Designing a minibinder against a Microcoleus DUF1737 protein

The binder covers a surface made of an exposed β-strand edge, dotted with charged residues, and the largely hydrophobic side chains of neighboring helices. This surface belongs to a DUF1737 domain-containing protein from an unclassified Microcoleus, and the sequence here may be just one domain of it. All structures and binding outcomes below are computed, not measured.

Target sequence: MNFDADRHIEGVPAGIEDVMSCVESILGDTWQKTGFGCLEIESERVKNGKIRVVVKGSTYYRYVITDAEVKKWLSGK

Starting binder, 69 residues: GPEPDPNRATLTIDFERDPKDGSKMIYKIEIVGPYAEVTELVVTSVKEVLDVVAYNAYLVIKAKEDANN

In silico complex, binder last:
């Protein structure tokens, strides 16, 4: 059983925040271990209102976020 | 017709340690593809993350130098 599945916080899921946390982790870990690197982030609008994001470091991390999340991030933060 | 996919964008970050100052990160950010809300958001937020990463890398180097003295 996935332990993390029981840690939901009431409120809006933070898909875009997970993307940004992933980017920070990859940059920090790569920098400390090697002192150089390349990170690539691809985004693709796949459905009206949905965006697929792939964070490419040494491992690929895939997310699906929404236009609503992006608009909230840009307008409120 | 246009070859670029208007629904796709790519952000690339290349970074390395400045050979003249190991506490400094040299980085380059490139964007390929049409302007989109997700691309702008990622670029804006990544610049903030790069500042944090550079500072943390400085702290690690500083701690190693202090331990050697």
């Amino acid at each position: 059983m996935n332990f993390d599945a029981d840690r939901h916080i009431e409120g809006v899921p933070a898909g875009i925040e997970d993307v940004m946390s992933c980017v920070e982790s990859i940059l920090g870990d790569t920098w400390q271990k090697t002192g150089f690197g390349c990170l690539e982030i691809e985004s693709e609008r796949v459905k009206n209102g949905k965006i697929r994001v792939v964070v490419k470091g040494s491992t690929y991390y895939r997310y699906v976020i929404t236009d609503a999340e992006v608009k909230k991030w840009l307008s409120g933060k | 017709g246009p070859e670029p996919d208007p629904n796709r964008a790519t952000l690339t970050i290349d970074f390395e340690r400045d050979p003249k100052d190991g506490s400094k990160m040299i980085y380059k950010i490139e964007i390929v593809g049409p302007y989109a809300e997700v691309t702008e958001l990622v670029v804006t937020s990544v610049k903030e993350v790069l500042d944090v990463v550079a500072y943390n890398a400085y702290l690690v180097i500083k701690a190693k130098e202090d331990a050697n003295n």

At the start, the binder's first strand pairs with the target's edge: binder N7, A9, L11, I13, F15 and R17 form backbone hydrogen bonds with target R45, S43, I41, L39, G37 and G35, respectively. Binder F15, R17, M25, V53 and A57 gather around target W31, while V38 and L41, on the binder's third strand, reach the target's helices. Each design is made from, and compared with, the parent, meaning the best design so far.

1. In what direction, if any, would S45T/L50K/K64E move binding? Prediction: It stays about level. The binder adopts a different pose, with loop residue 45 moving from target M20 to L27. On the binder's helix, K50 lies against target I16, M20 and W73 and forms a salt bridge with E17. Binder E64 pairs with target R45 but sits near the like-charged D67. The new charge pairs bring no net gain, and the parent stays.

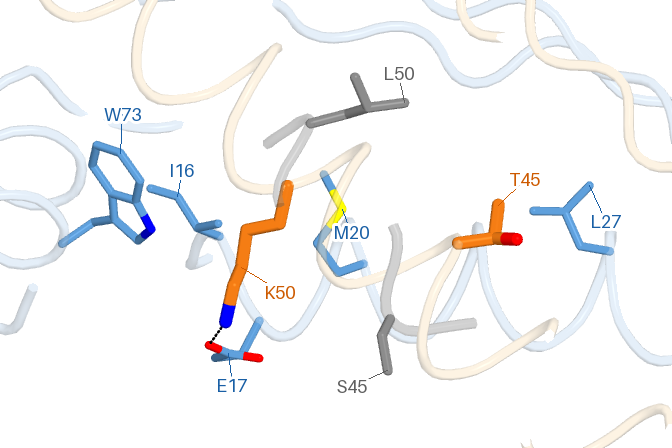
L50K and S45T near target E17, M20, L27 and W73, with the old binder laid onto the new pose, old side chains in gray, new ones in orange and target residues in blue. The close-ups each come from a single predicted structure, whose polar contacts are dashed; a bond that most other predictions lack is treated as absent in the text.

2. Is R17L/S45W/V46W expected to keep, gain or lose binding? Prediction: Likely to lose a great deal. No reliable pose emerges. The edits replace the binder arginine that rests on target W31 and put bulky rings where small side chains lay near target M20 and V23. Crowding is plausible, though unconfirmed.

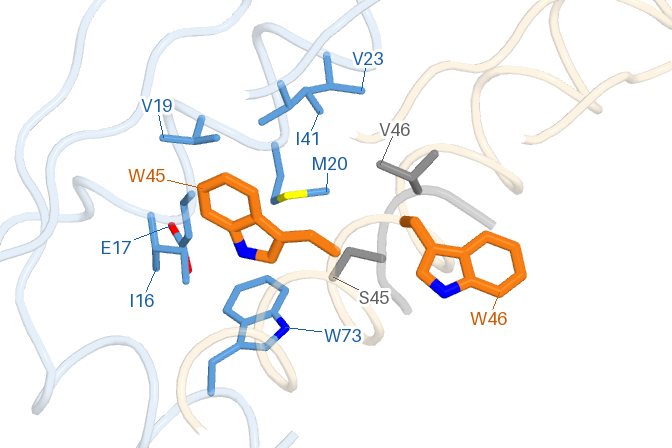
S45W and V46W, overlaid on the parent's pose, near target M20, V23 and W73.

3. Does R8K/K24Y/V46I push affinity up or down? Prediction: Down. Binder R8 forms salt bridges with target E42 and E44, whereas lysine touches both but bridges only to E42. Binder residue 24 still just grazes target W31, and I46 adds contact with target V23 and I41. With a bridge lost and packing gained, the contacts do not settle the cause.

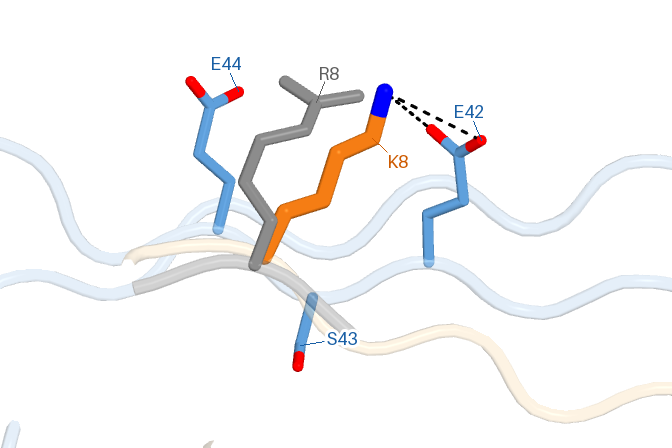
R8K beside target E42, S43 and E44.

4. Which way, if any, would D14M/L41I/V52Q move binding? Prediction: It stays roughly put. Binder residue 14 keeps its contact with target C38, and residue 52 gives up only a faint touch on target E24. Isoleucine at binder position 41 keeps target L74 and trades I16 and W73 for V70, so a similar hydrophobic side chain seems acceptable on this patch. The edits are not kept.

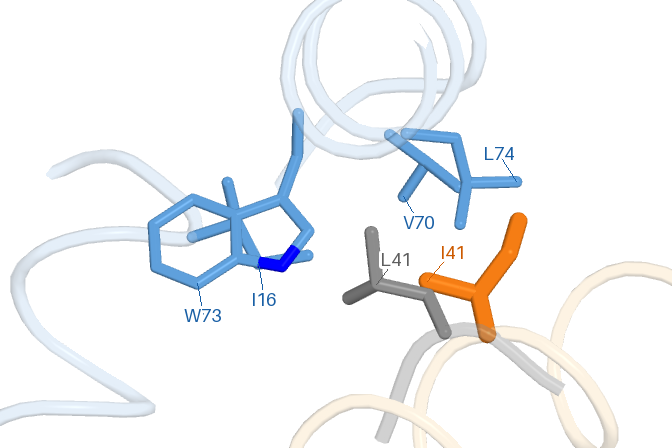
L41I among target I16, V70, W73 and L74.

5. Should we expect A9G/I13V/R17A to keep, gain or lose binding? Prediction: Likely to lose heavily. The binder cannot be placed with confidence. In the parent, these positions pair with target S43, L39 and G35 through the backbone. Such bonds need no particular side chain, but flexible glycine may loosen the strand, and alanine offers target W31 far less surface than arginine does.

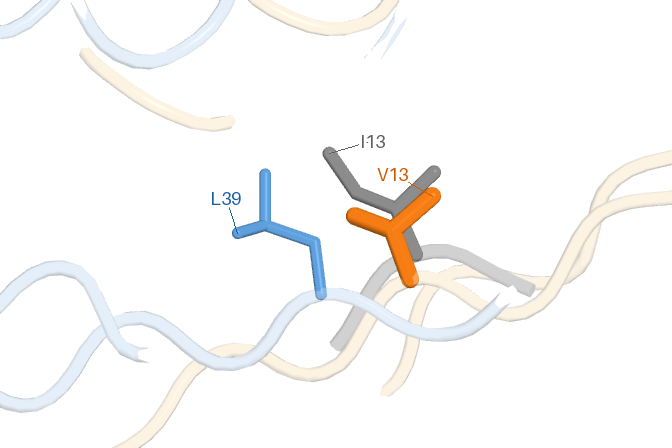
I13V next to target L39.

6. Would G22P/K28D/A57S send affinity up or down? Prediction: Neither, it seems. Binder P22 only brushes target W31, and position 28 stays out of the interface. On the binder's helix, S57 still rests on target W31 and adds a hydrogen bond to it, while binder L11 loses its packing against target I41. The parent is unchanged.

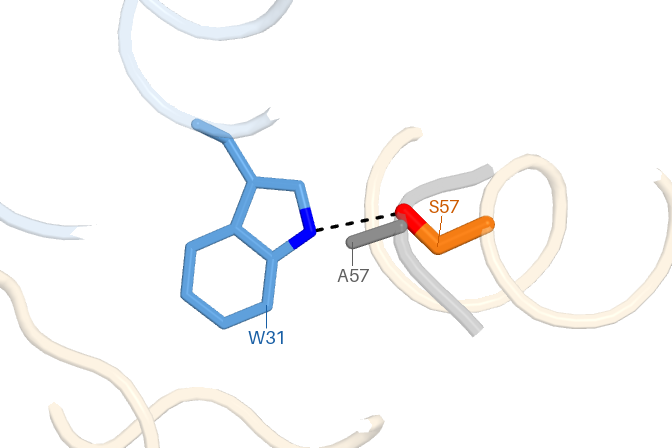
A57S beside target W31.

7. In what direction, if any, would D14S/R17N/L41N shift binding? Prediction: Downward. There is no dependable pose to interpret. Polar asparagine may be a poor substitute for the binder leucine that lies on target I16, W73 and L74, but the residues facing target C38 and W31 change too, so the cause is uncertain.

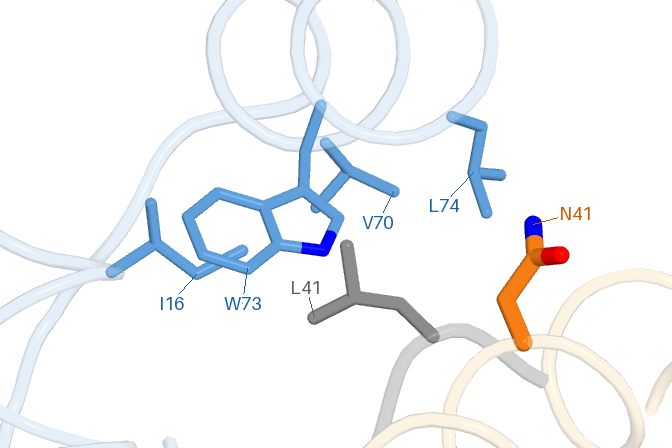
L41N, overlaid on the parent's pose, near target I16, V70, W73 and L74.

8. Is the R8I/E16H/V38L variant expected to keep, gain or lose binding? Prediction: Likely to keep it. Binder I8 lies against target E42 and E44 without salt bridges, which suggests that a positive charge is dispensable here. Binder H16 has only a light touch on target F36, and binder L38 retains target I51 and V70 while leaving S43. None of these edits is carried forward.

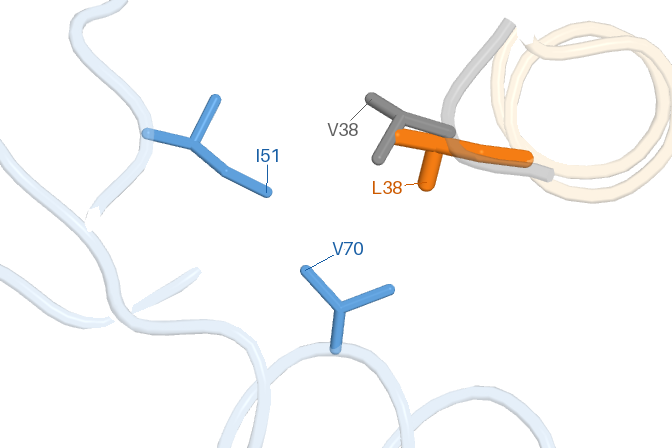
V38L near target I51 and V70, with the old binder laid onto the new pose.

9. Does R17E/E37R/V53F raise or lower affinity? Prediction: It lowers it sharply. No pose is convincing. Binder E37 normally forms a salt bridge with target R45, which arginine would be expected to repel. The other edits reverse a charge and add a large ring beside target W31, and either could contribute.

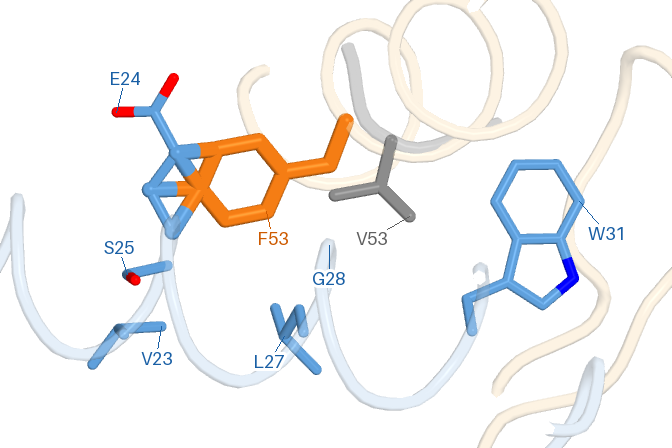
V53F near target E24, L27, G28 and W31.

10. Where, if anywhere, would R8Q/E16S/L50D take binding? Prediction: Far downward. The binder's placement is again uncertain. Its position 8 loses the charge that pairs with target E42 and E44, and position 16, on target F36, becomes smaller. Both tolerate other substitutions in design 8, so suspicion falls on binder D50, a short, charged side chain at a position near hydrophobic target L27.

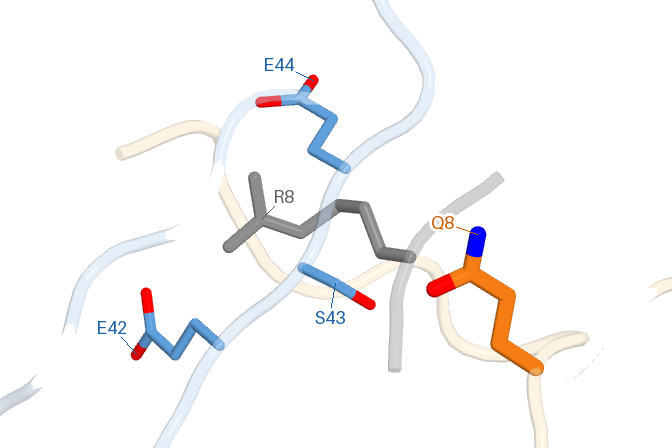
R8Q, overlaid on the parent's pose, beside target E42, S43 and E44.

11. Would you expect R8Y/T39D/L41K to keep, gain or lose binding? Prediction: Likely to gain a great deal. Binder Y8 lies on target E42 and E44, hydrogen bonding to E42, and binder D39 makes no lasting contact. Binder K41 leaves the patch of target I16, W73 and L74, and the pose shifts. The binder's helix now covers target V70, W73 and L74, while binder Y27 and V46 meet target L27. Removing the leucine may free that patch for the helix, although no edit is tested alone. This design becomes the parent.

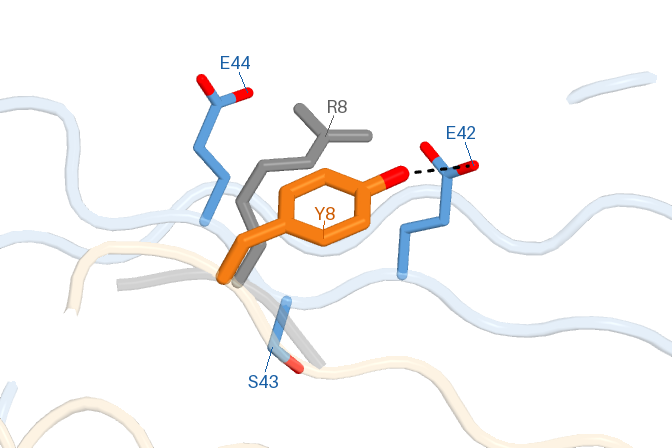
R8Y beside target E42, S43 and E44.

12. Does F15L/R17I/A57F push affinity up or down? Prediction: Down. Binder L15 keeps its backbone bond to target G37 but trades packing on L27, T30, G37 and C38 for W31 and G35. Binder I17 loses both target W31 and the backbone bond to G35. Binder F57 reaches beyond target V70 to residues including I16, V19 and I65, yet that apparently cannot offset the loosened strand end.

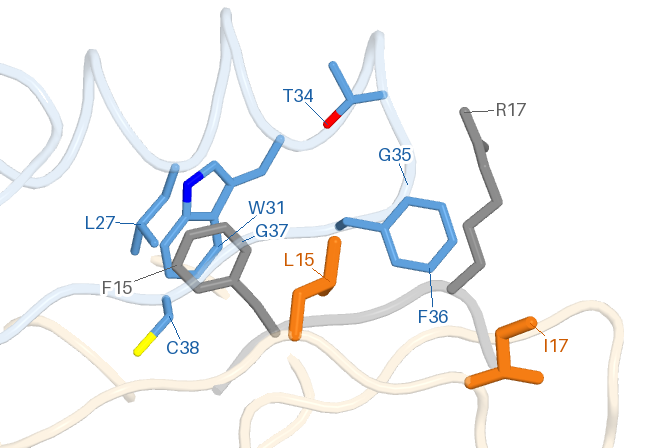
F15L and R17I near target L27, W31, G35, F36 and G37.

13. In what direction, if any, would L11N/D51V/I61L move binding? Prediction: Steeply downward. The pose changes, and binder residue 11 loses its packing and backbone bond with target I41. Binder V51 swaps a hydrogen bond to target W73 for nonpolar contact with M20, W73 and L74, while binder L61 comes away from target I51, D67 and V70. Disturbing strand and helix together probably outweighs the added packing.

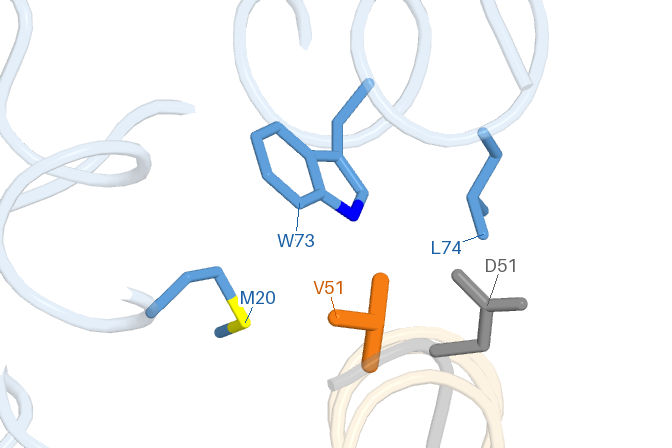
D51V near target M20, W73 and L74.

14. Is I13S/A57Y/Y58T expected to keep, gain or lose binding? Prediction: Likely to lose much of it. Binder S13 holds the backbone bond to target L39 but no longer packs against it, and binder T58 scarcely reaches target L74, where the tyrosine rested. Binder Y57 spreads across target I16, S43, V53, I65 and V70, while binder D51 loses its bond to target W73. Lost hydrophobic cover, or a ring nudging the helix, could explain the drop.

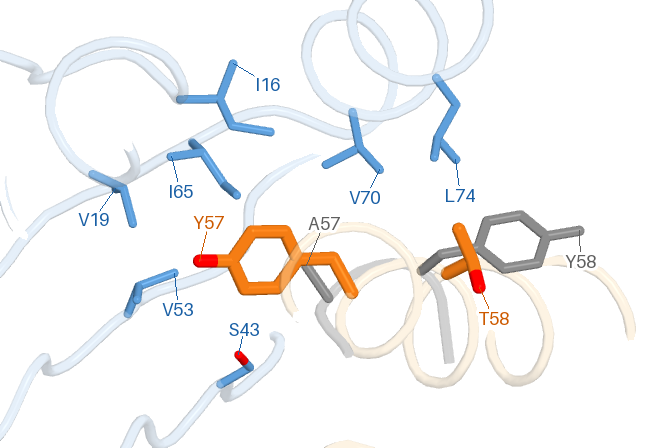
A57Y and Y58T among target I16, S43, I65, V70 and L74.

15. Would T10V/A54Q/K64R drive affinity up or down? Prediction: Down, by a wide margin. Binder V10 keeps target E40 and adds E42. Binder A54 sits against target W73 and L74, but the longer glutamine meets M20 and W73 instead, and binder R64 brings a positive charge close to target R45. Binder D51 and V60 lose their holds on target W73 and S43, suggesting that bulk or repulsion unseats the helix.

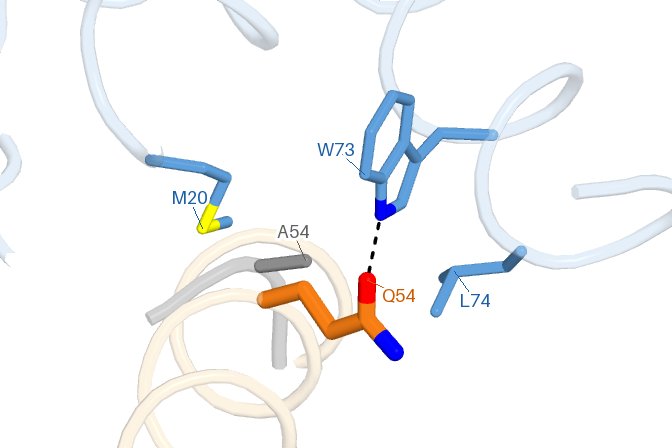
A54Q near target M20, W73 and L74.

16. Which way, if any, would D14V/V46F/I61M shift binding? Prediction: Downward. Binder V14 settles onto target C38, and binder M61 exchanges target I51 for K71. Binder F46 extends from target L27 to V23 and E24, but binder Y27 and V49 both lose target L27. The larger ring may win its contacts at its neighbors' expense.

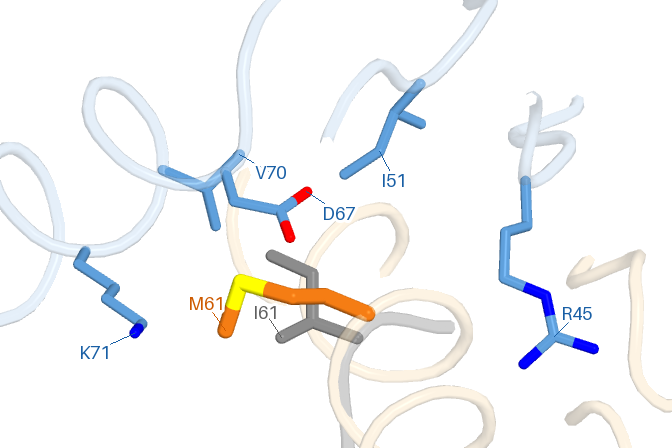
I61M among target I51, D67, V70 and K71.

17. Should we expect Y8R/D39T/A57S to keep, gain or lose binding? Prediction: Likely to gain. Two edits restore starting residues: binder R8 forms a salt bridge with target E44 in place of tyrosine's bond to E42, and binder T39 stays off the target. Binder S57 keeps alanine's contact with target V70 and adds a hydrogen bond to S43, so a small polar group seems to suit this spot. Binder V53 also gains target V23, and binder N56 bonds to the backbone of target I41. The credit cannot be divided among the edits, and this design becomes the parent.

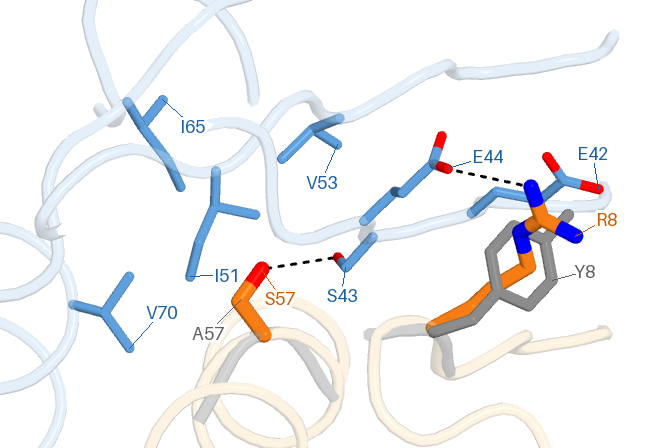
A57S and Y8R with target E42, S43, E44 and V70.

18. Does Y27A/V49A/N56D push affinity up or down? Prediction: Far down. Binder Y27 and V49 both rest on target L27, and neither alanine does, with A49 meeting target E24 instead. Binder D56 loses the bond to the backbone of target I41, plausibly because aspartate lacks asparagine's hydrogen bond donor. The pose shifts, and new contacts with target W73 and L74 apparently fail to compensate.

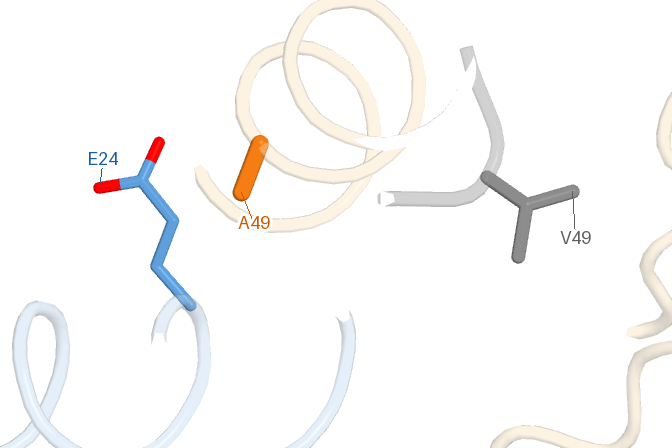
V49A near target E24, with the old binder laid onto the new pose.

The best design overall is design 17: GPEPDPNRATLTIDFERDPKDGSKMIYKIEIVGPYAEVTEKVVTSVKEVLDVVAYNSYLVIKAKEDANN

It is predicted to bind far better than the start, with a confidently modelled interface, yet differs only by L41K/A57S. Binder K41 makes no steady contact, so any benefit is probably indirect. A57S comes with little change in design 6, where it faces target W31, so its value may depend on the pose.

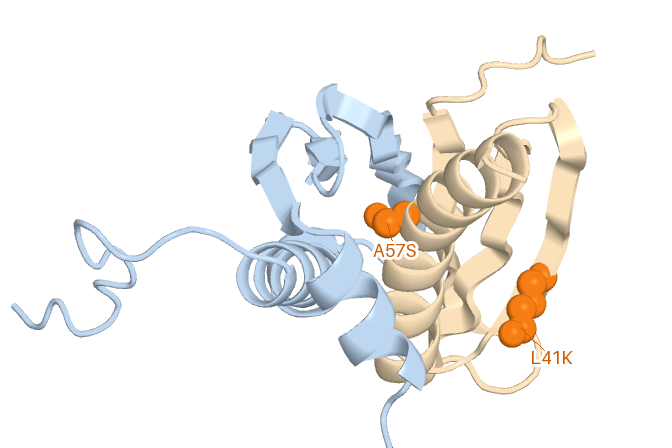
The final complex, with the target in pale blue, the binder in pale orange and the side chains changed by L41K/A57S as orange spheres.

The predictions favor a binder whose first strand pairs with the target's edge from G35 to R45, with hydrophobic L11, I13 and F15 covering target I41, L39 and F36. Binder R17 seems worth keeping, since every design replacing it fares worse, though always alongside other edits. Position 8 is more tolerant, and arginine there can pair with target E44.

They also favor the binder's helix lying across the target's hydrophobic face, with lysine rather than leucine at binder position 41. Binder Y27, V46 and V49 surround target L27, while binder L50 and V53 cover target M20 and V23. The binder's small A54, aromatic Y58 and branched I61 cover target V70, W73 and L74 between them. Polar binder residues D51, N56 and S57 supply hydrogen bonds to target W73, I41 and S43, and binder E65 pairs with target K71.

Although the edits come in groups, the predictions argue against trimming the binder's hydrophobic anchors, adding bulky side chains at its positions 46, 54 or 57, and placing positive charge beside target R45.